A lone tryptophan sat on one helix of the binding site of the target, a bacterial Fis family transcriptional regulator. The site also took in an alanine-rich helical stretch, several charged side chains and the exposed edge of a β-strand. The binder was an 85-residue miniprotein. Every structure and every judgment of binding below came from computation, not from experiment.

Target sequence: MSKTNAKKEKANPHRGSTLDDFLDEEGIREEATAKAAKKALAWQFAQAMREQKVTKAALARRMKTSRAQLDRLLDPENESVTLKTLARAAEILGMRVQIELLDS

Starting binder sequence: MKYFLDVEFSPELAGPKSFTTSASFSISDENGKERLPGKTLRITIENPNEEEPISEKKAKEIFEAQKKIFQEEAEKFLEKFKALN

A model of the two together, with the target as the first chain:
Amino acid sequence: MSKTNAKKEKANPHRGSTLDDFLDEEGIREEATAKAAKKALAWQFAQAMREQKVTKAALARRMKTSRAQLDRLLDPENESVTLKTLARAAEILGMRVQIELLDS
Amino acid sequence: MKYFLDVEFSPELAGPKSFTTSASFSISDENGKERLPGKTLRITIENPNEEEPISEKKAKEIFEAQKKIFQEEAEKFLEKFKALN
Repeated sequence: MSKTNAKKEKANPHRGSTLDDFLDEEGIREEATAKAAKKALAWQFAQAMREQKVTKAALARRMKTSRAQLDRLLDPENESVTLKTLARAAEILGMRVQIELLDS
Repeated sequence: MKYFLDVEFSPELAGPKSFTTSASFSISDENGKERLPGKTLRITIENPNEEEPISEKKAKEIFEAQKKIFQEEAEKFLEKFKALN
């Protein structure tokens, strides 16, 4: 007699409205997480620019990118930013940014 | 049913010129049961070209700014969650 009770409850079928509720709730959590992440990154880049006394115009010129793409990175309310823009801005400011999404 | 928002923060100096913030959004009910499990967002900033390590005062400034950002978004999240439930 060496084994524990090996049988766990099998996955149950989802109840209709309960499954729909879970998917909707996951969606608003994912949106909130993305918004928080973008605002946090925008704050970090703005802080680095303040400390180094780098203007937006100077940064855009050094990145060889449009002012509009830089504005998207620095606007906490704008969720759209490319990894290329983020990586280039970080390189010029002497920063490395790592973003991880981890299961809990 | 009353719902509570949990925002967990784990600030740390990951090295002399590295600062990490981990945060998650989760929901529990008034009985303490987890309604929506958290996922952790971790953001690490490294400044390898800086001449000096991140000071304790600067680390606290970063932490407080990040905490405010996450708390504001977490409150908006809770409002949307209540609208669904």

In the starting model, binder Ile62, Ala65 and Ile69 gathered around that tryptophan, target Trp43, and their helix continued along the target's helical surface. The binder's third strand paired with the target strand from Arg96 to Leu102. Each variant was made from the working design, meaning the best binder so far, and compared with it.

## Variant 1: E46N and K76E

Binder Glu46, on the third strand, held target Arg96 through backbone hydrogen bonding and a salt bridge, while Lys76 on the binder helix lay near the like-charged target Lys39. Replacing both was expected to hurt. The binder could no longer be placed reliably. Losing the salt bridge may have outweighed any relief of repulsion, although neither substitution was tested alone.

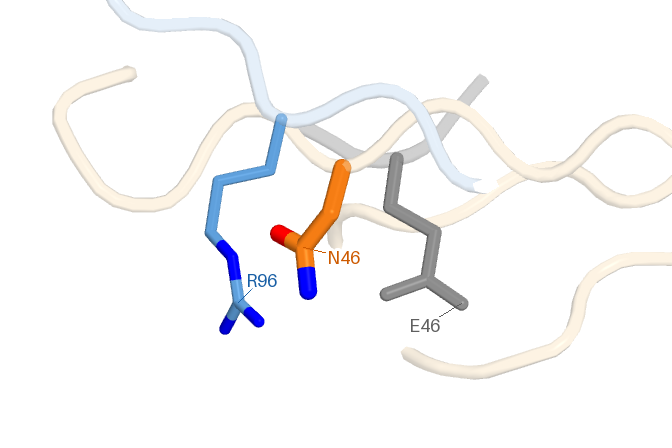
E46N is shown beside target Arg96, with the old side chain gray, the new one orange and the target residue blue. These views use one predicted model apiece and draw its polar contacts as dashes; only those that persist from model to model count as bonds in the text.

## Variant 2: K58H and A65F

On the binder helix, Lys58 formed a salt bridge with target Glu51, and Ala65 rested against target Trp43. The modelled interface deteriorated sharply, leaving no dependable arrangement to inspect. A mostly neutral histidine probably weakened the charge pair, and phenylalanine may have crowded the tryptophan.

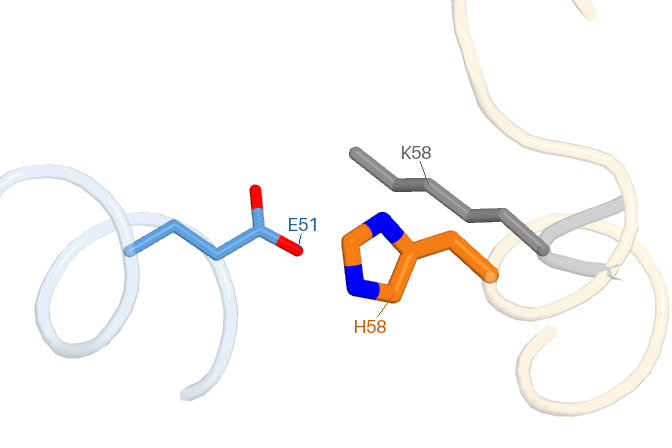
K58H is shown with target Glu51.

## Variant 3: F70A

Phe70 reached from the binder helix to target Ala36. Cutting it back to alanine was expected to hurt badly, and the binding geometry became uncertain. Because a target alanine offers only a methyl group, the binder probably needed a large side chain to fill the space between the helices.

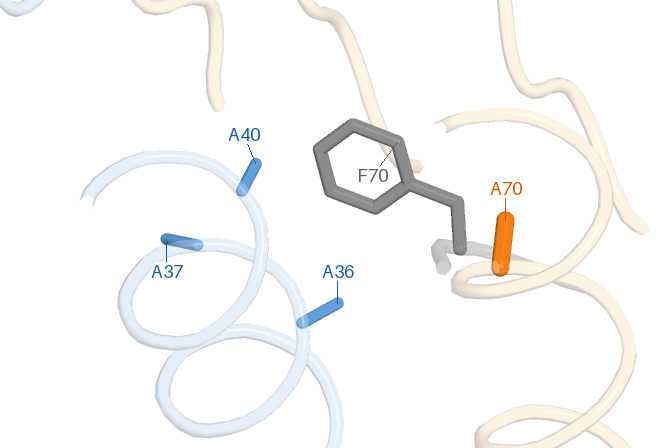
F70A appears with target Ala36, Ala37 and Ala40.

## Variant 4: P37D

In the binder loop before the third strand, the backbone of Pro37 hydrogen-bonded to target Arg29. With aspartate there, the modelled interface deteriorated and no trustworthy placement emerged. Proline's rigidity may have held the loop in a useful shape, which an opposite charge near the arginine could not replace.

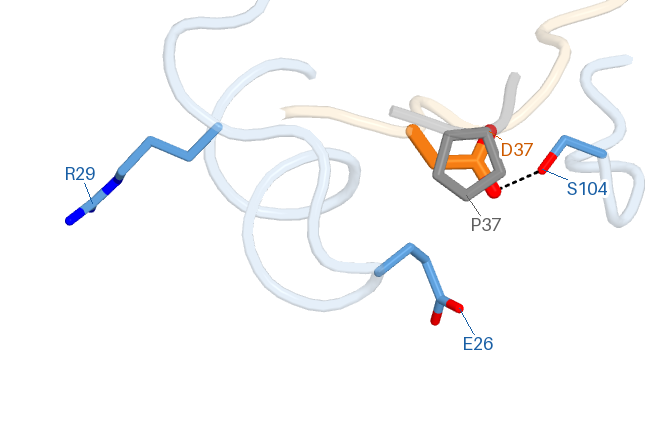
P37D is drawn with target Glu26, Arg29 and Ser104.

## Variant 5: L36R and G38E

In the same binder loop, Leu36 lay against target Glu25 and Arg29, and the Gly38 backbone hydrogen-bonded to target Ser104. Together the substitutions were expected to hurt. New contacts could not be assigned, but arginine may have repelled target Arg29, or the loop may have needed glycine's backbone freedom.

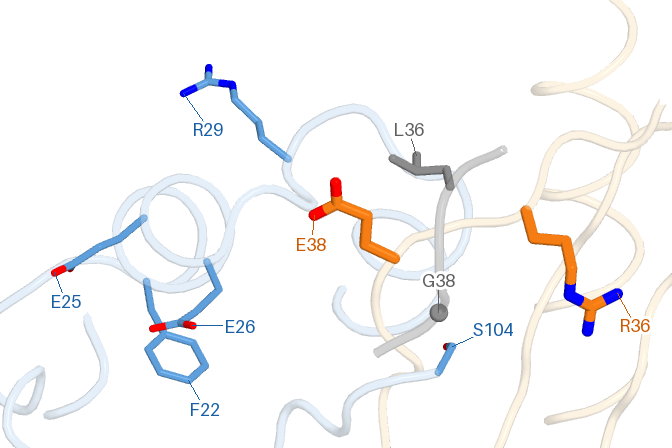
L36R and G38E appear with target Glu25, Glu26, Arg29 and Ser104.

## Variant 6: K58L

Binder Lys58, the partner of target Glu51, was now changed alone. The modelled interface deteriorated severely, and the binder's position was left unresolved. Leucine offers hydrocarbon but no charge, so the lost salt bridge was the likely cause.

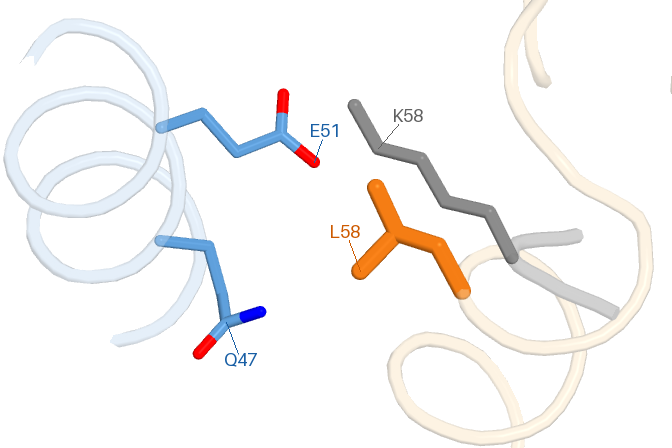
K58L is shown with target Gln47 and Glu51.

## Variant 7: L41V and Q66M

Leu41 on the binder's third strand contacted target Thr33 and Ala37, and Gln66 on the binder helix met target Ala40. This pair was expected to hurt greatly, and it gave no credible complex. The shorter valine perhaps failed to reach its small partners, though methionine could also have been responsible. The starting sequence was still the working design.

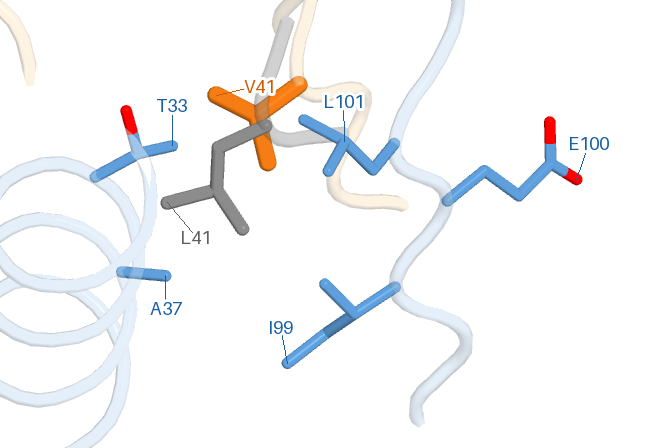
L41V is drawn with target Thr33, Ala37, Ile99 and Leu101.

## Variant 8: E50L

Binder Glu50, in the loop after the third strand, sat close to another negative charge, target Glu51. With leucine in its place, the modelled interface improved. Leu50 made no lasting contact with the target, so the gain probably came from removing repulsion. E50L entered the working design.

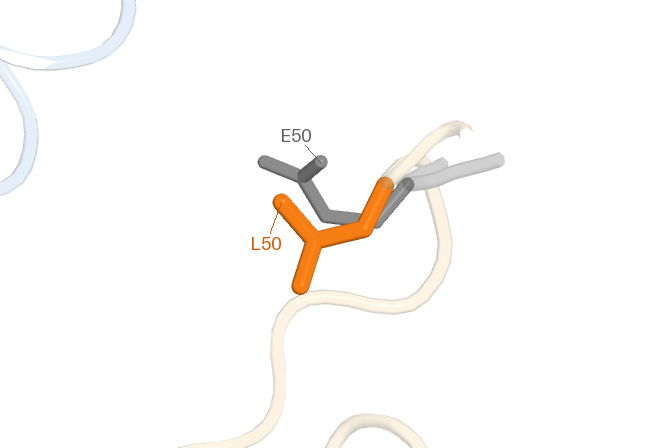
E50L is shown with no target residue close enough to be drawn.

## Variant 9: K39E and K58F

In the working design, binder loop residue Lys39 paired with target Glu26 and lay against the like-charged target Arg29. Binder Lys58 touched target Gln47 and paired with target Glu51. Exchanging both lysines was expected to hurt, and the variant was dropped.

Binder Glu39 gained a salt bridge to target Arg29 and contact with Leu101, but faced the target's acidic Glu26 and Asp103. Binder Phe58 still touched target Gln47 but had no charge to pair. That loss fitted the earlier results at position 58, although the new repulsions may have contributed.

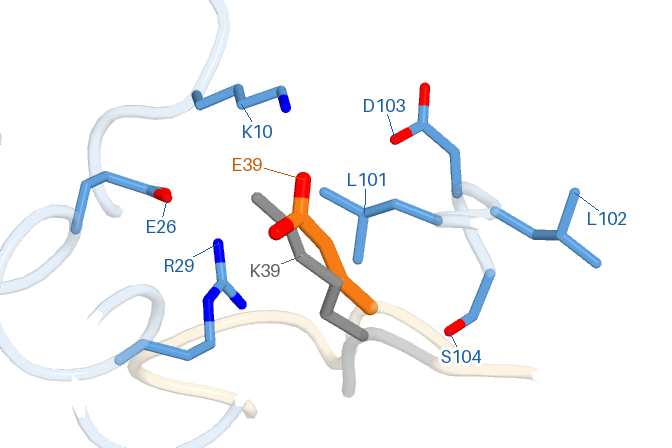
K39E appears with target Glu26, Arg29, Leu101 and Asp103.

## Variant 10: K39R

Binder Lys39, beside target Glu26 and Arg29, next became arginine. The modelled interface was essentially unchanged, so lysine stayed. Arginine formed salt bridges with target Glu26, Glu30 and Asp103 while remaining near Arg29. Extra charge pairs may have added little because water competes for such groups.

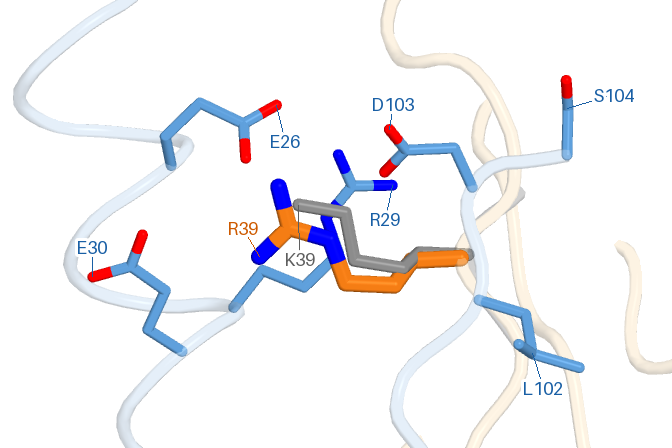
K39R is shown with target Glu26, Arg29, Glu30 and Asp103.

## Variant 11: R42K

Arg42 on the binder's third strand engaged target Glu100 through backbone pairing, side-chain packing and a salt bridge. Lysine was expected neither to help nor to hurt, and was not adopted. Only the backbone pairing survived, suggesting that it mattered more here than the side-chain contacts.

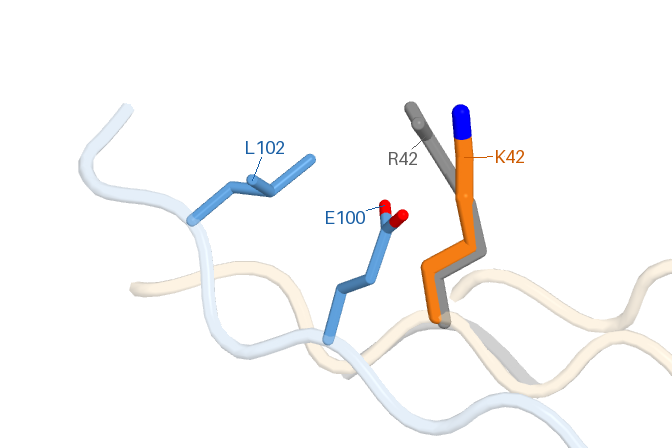
R42K is drawn with target Glu100 and Leu102.

## Variant 12: P48K and E51P

Just beyond the third strand, binder Pro48 grazed target Gly94 and Arg96, while binder Glu51 had no persistent partner. The modelled interface improved greatly, and both substitutions joined the working design.

Binder Lys48 made a backbone hydrogen bond with target Gly94. Nearby, binder Asn47 bonded to target Gln52, and binder Asn49 to the backbone of target Leu93. Proline lacks an amide hydrogen, so replacing it plausibly let the strand pairing extend. E51P may also have stiffened the loop or removed unfavorable charge, and the credit could not be divided.

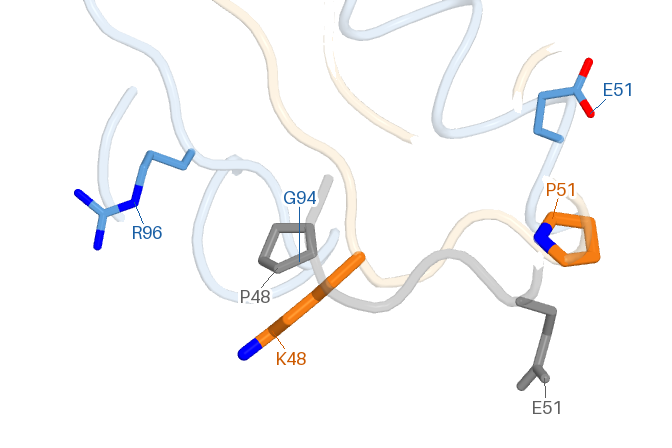
P48K and E51P appear with the target's Glu51, Gly94 and Arg96.

## Variant 13: F77A

Phe77 on the binder helix pressed against target Ile28, Arg29 and Ala32. Shortening it to alanine was expected to help, and the substitution was kept. Ala77 only brushed target Ile28 and Ala32, while binder Phe81 gained contact with Ile28. The contacts alone did not explain the gain, though the ring may have crowded this part of the interface.

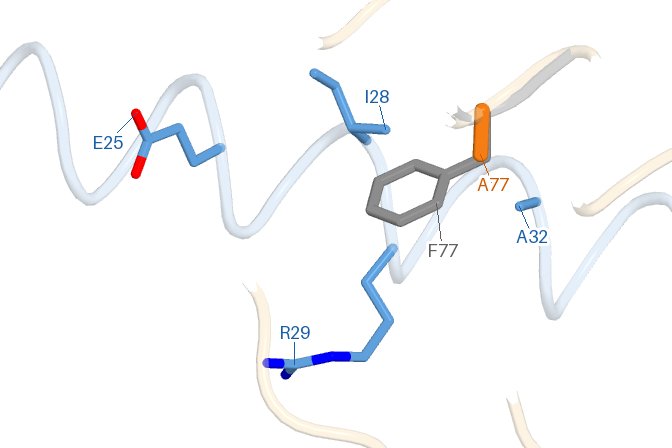
F77A is shown with target Glu25, Ile28, Arg29 and Ala32.

## Variant 14: N49S

Binder loop residue Asn49 hydrogen-bonded to the backbone of target Leu93. Serine left the modelled interface much as it was, and asparagine was retained. Ser49 lost the bond and only skimmed target Gln52, Leu93 and Gly94, so that bond was probably dispensable.

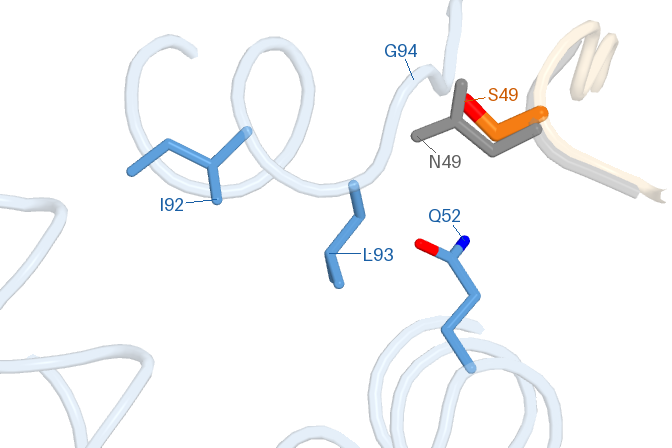
N49S is drawn with target Gln52, Leu93 and Gly94.

## Variant 15: I45Y

Ile45 on the binder's third strand nestled against target Gln44 and Val97. Tyrosine made no appreciable difference to predicted binding and was set aside. It kept those partners, reached target Leu41 and hydrogen-bonded to the backbone of target Ala40. The cost of accommodating a larger, more polar group may have offset these additions.

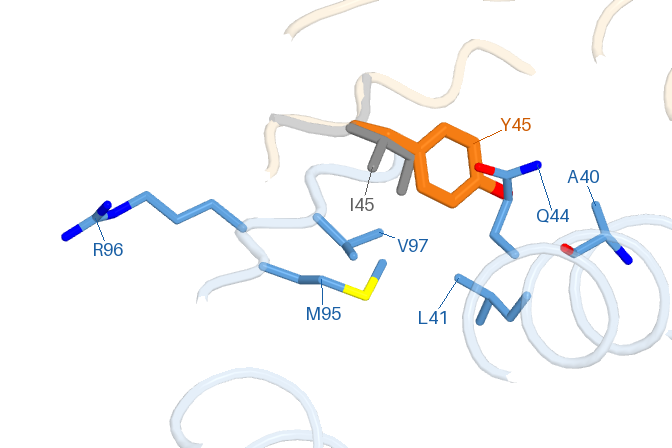
I45Y appears with target Ala40, Leu41, Gln44 and Val97.

## Variant 16: E46Q and F81R

Binder Glu46 paired with target Arg96, and Phe81, late in the binder helix, covered target Glu25 and Ile28. A steep deterioration of the modelled interface followed, and neither substitution was kept.

Gln46 preserved the backbone pairing but lost the salt bridge. Arg81 still touched target Ile28 and formed a salt bridge with target Asp24, but the binder shifted, and its Leu36 left target Glu25 and Arg29. Either the lost charge pair or the new one could have displaced it.

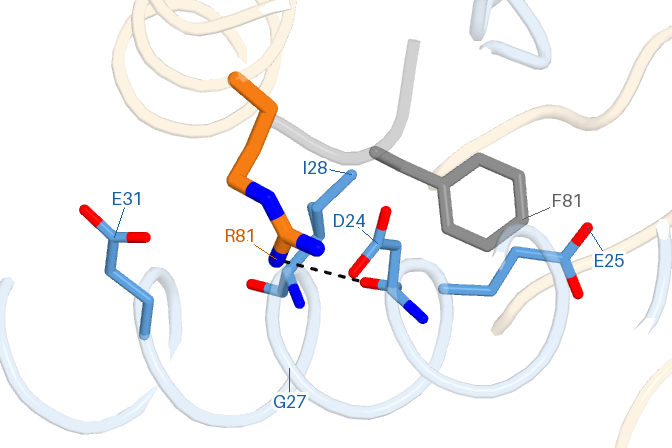
F81R is shown with target Asp24, Glu25 and Ile28, with the old binder laid onto the new pose.

## Variant 17: A83Y

Ala83, near the end of the binder helix, had no regular contact with the target. With tyrosine the modelled interface held steady, so alanine remained. The ring made only glancing contact with target His14, probably too peripheral to matter.

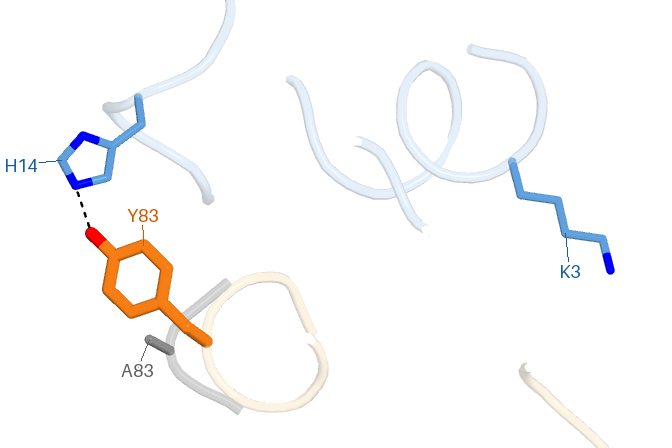
A83Y is drawn with target Lys3 and His14.

## Variant 18: I43L

Ile43 on the binder's third strand lightly touched target Ala37, Ala40, Gln98 and Ile99. Leucine was expected to have little effect and was not carried forward. Its contacts were similarly faint, now including target Leu41 and Val97, which suggested room for either hydrophobic shape.

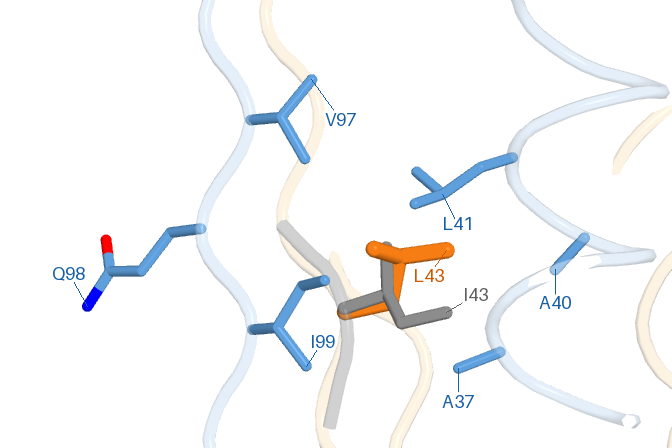
I43L appears with target Ala40, Leu41, Val97 and Ile99.

## Variant 19: R35H and L36I

In the binder loop, Arg35 formed a salt bridge with target Glu25, and Leu36 leaned on target Glu25 and Arg29. The modelled interface neither improved nor deteriorated, and the working design stood. His35 scarcely reached Glu25, while Ile36 settled against target Ile28 and Arg29. Binder Phe81 also lost target Ile28, and binder Asn85 its bond to target Glu25, so this edge apparently tolerated some rearrangement.

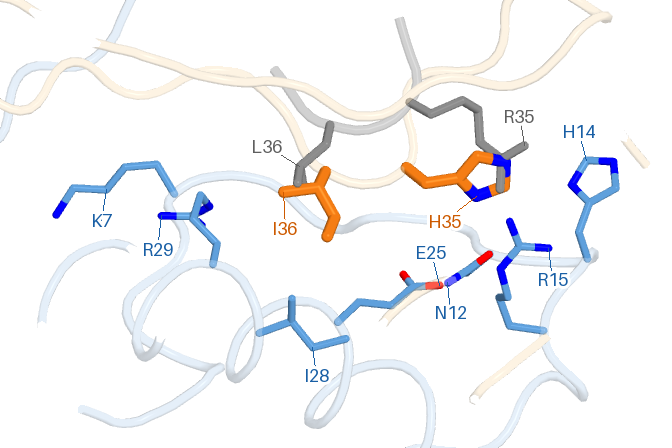
R35H and L36I are shown with target Glu25, Ile28 and Arg29.

## What the predictions favored

The best design was variant 13, which carried P48K, E50L, E51P and F77A. Its interface was confidently modelled and greatly improved over the start.

Final binder sequence: MKYFLDVEFSPELAGPKSFTTSASFSISDENGKERLPGKTLRITIENKNLPEPISEKKAKEIFEAQKKIFQEEAEKALEKFKALN

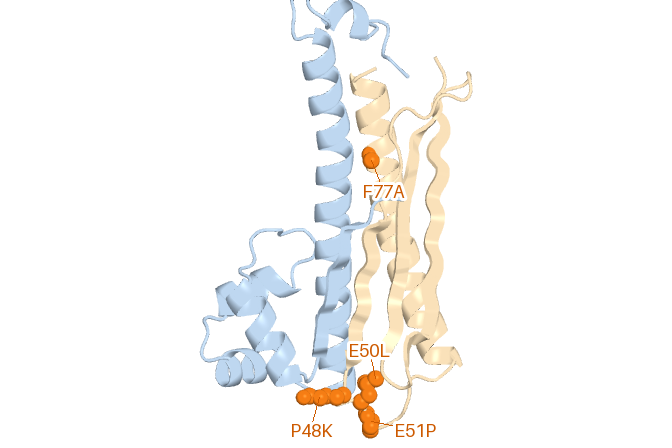
The final complex is shown with the target pale blue, the binder pale orange and the side chains that differ from the start as orange spheres.

The predictions favored a binder that joined the target's strand and laid a helix across its helical surface. Binder positions 40, 42, 44, 46 and 48 supplied backbone pairing from target Leu102 to Gly94. At the end of that run, the preferred loop had a residue other than proline at 48, introduced together with proline at 51, and no negative charge at 50 near target Glu51.

Along the binder helix, the preferred size depended on position. Ile62, a small Ala65 and Ile69 met target Trp43, a bulky Phe70 reached target Ala36, and alanine suited position 77 better than phenylalanine. The best-supported charge pair joined binder Lys58 to target Glu51, whereas salt bridges added at binder position 39 or lost at 35 and 42 mattered little.

The predictions argued against removing the binder's positive charge at 58, cutting Phe70 to alanine or exchanging Pro37 for aspartate. More tentatively, since the evidence came from paired substitutions, they favored keeping binder Gly38, Leu41, Glu46 and Gln66, and hydrophobic side chains rather than arginine at 36 and 81.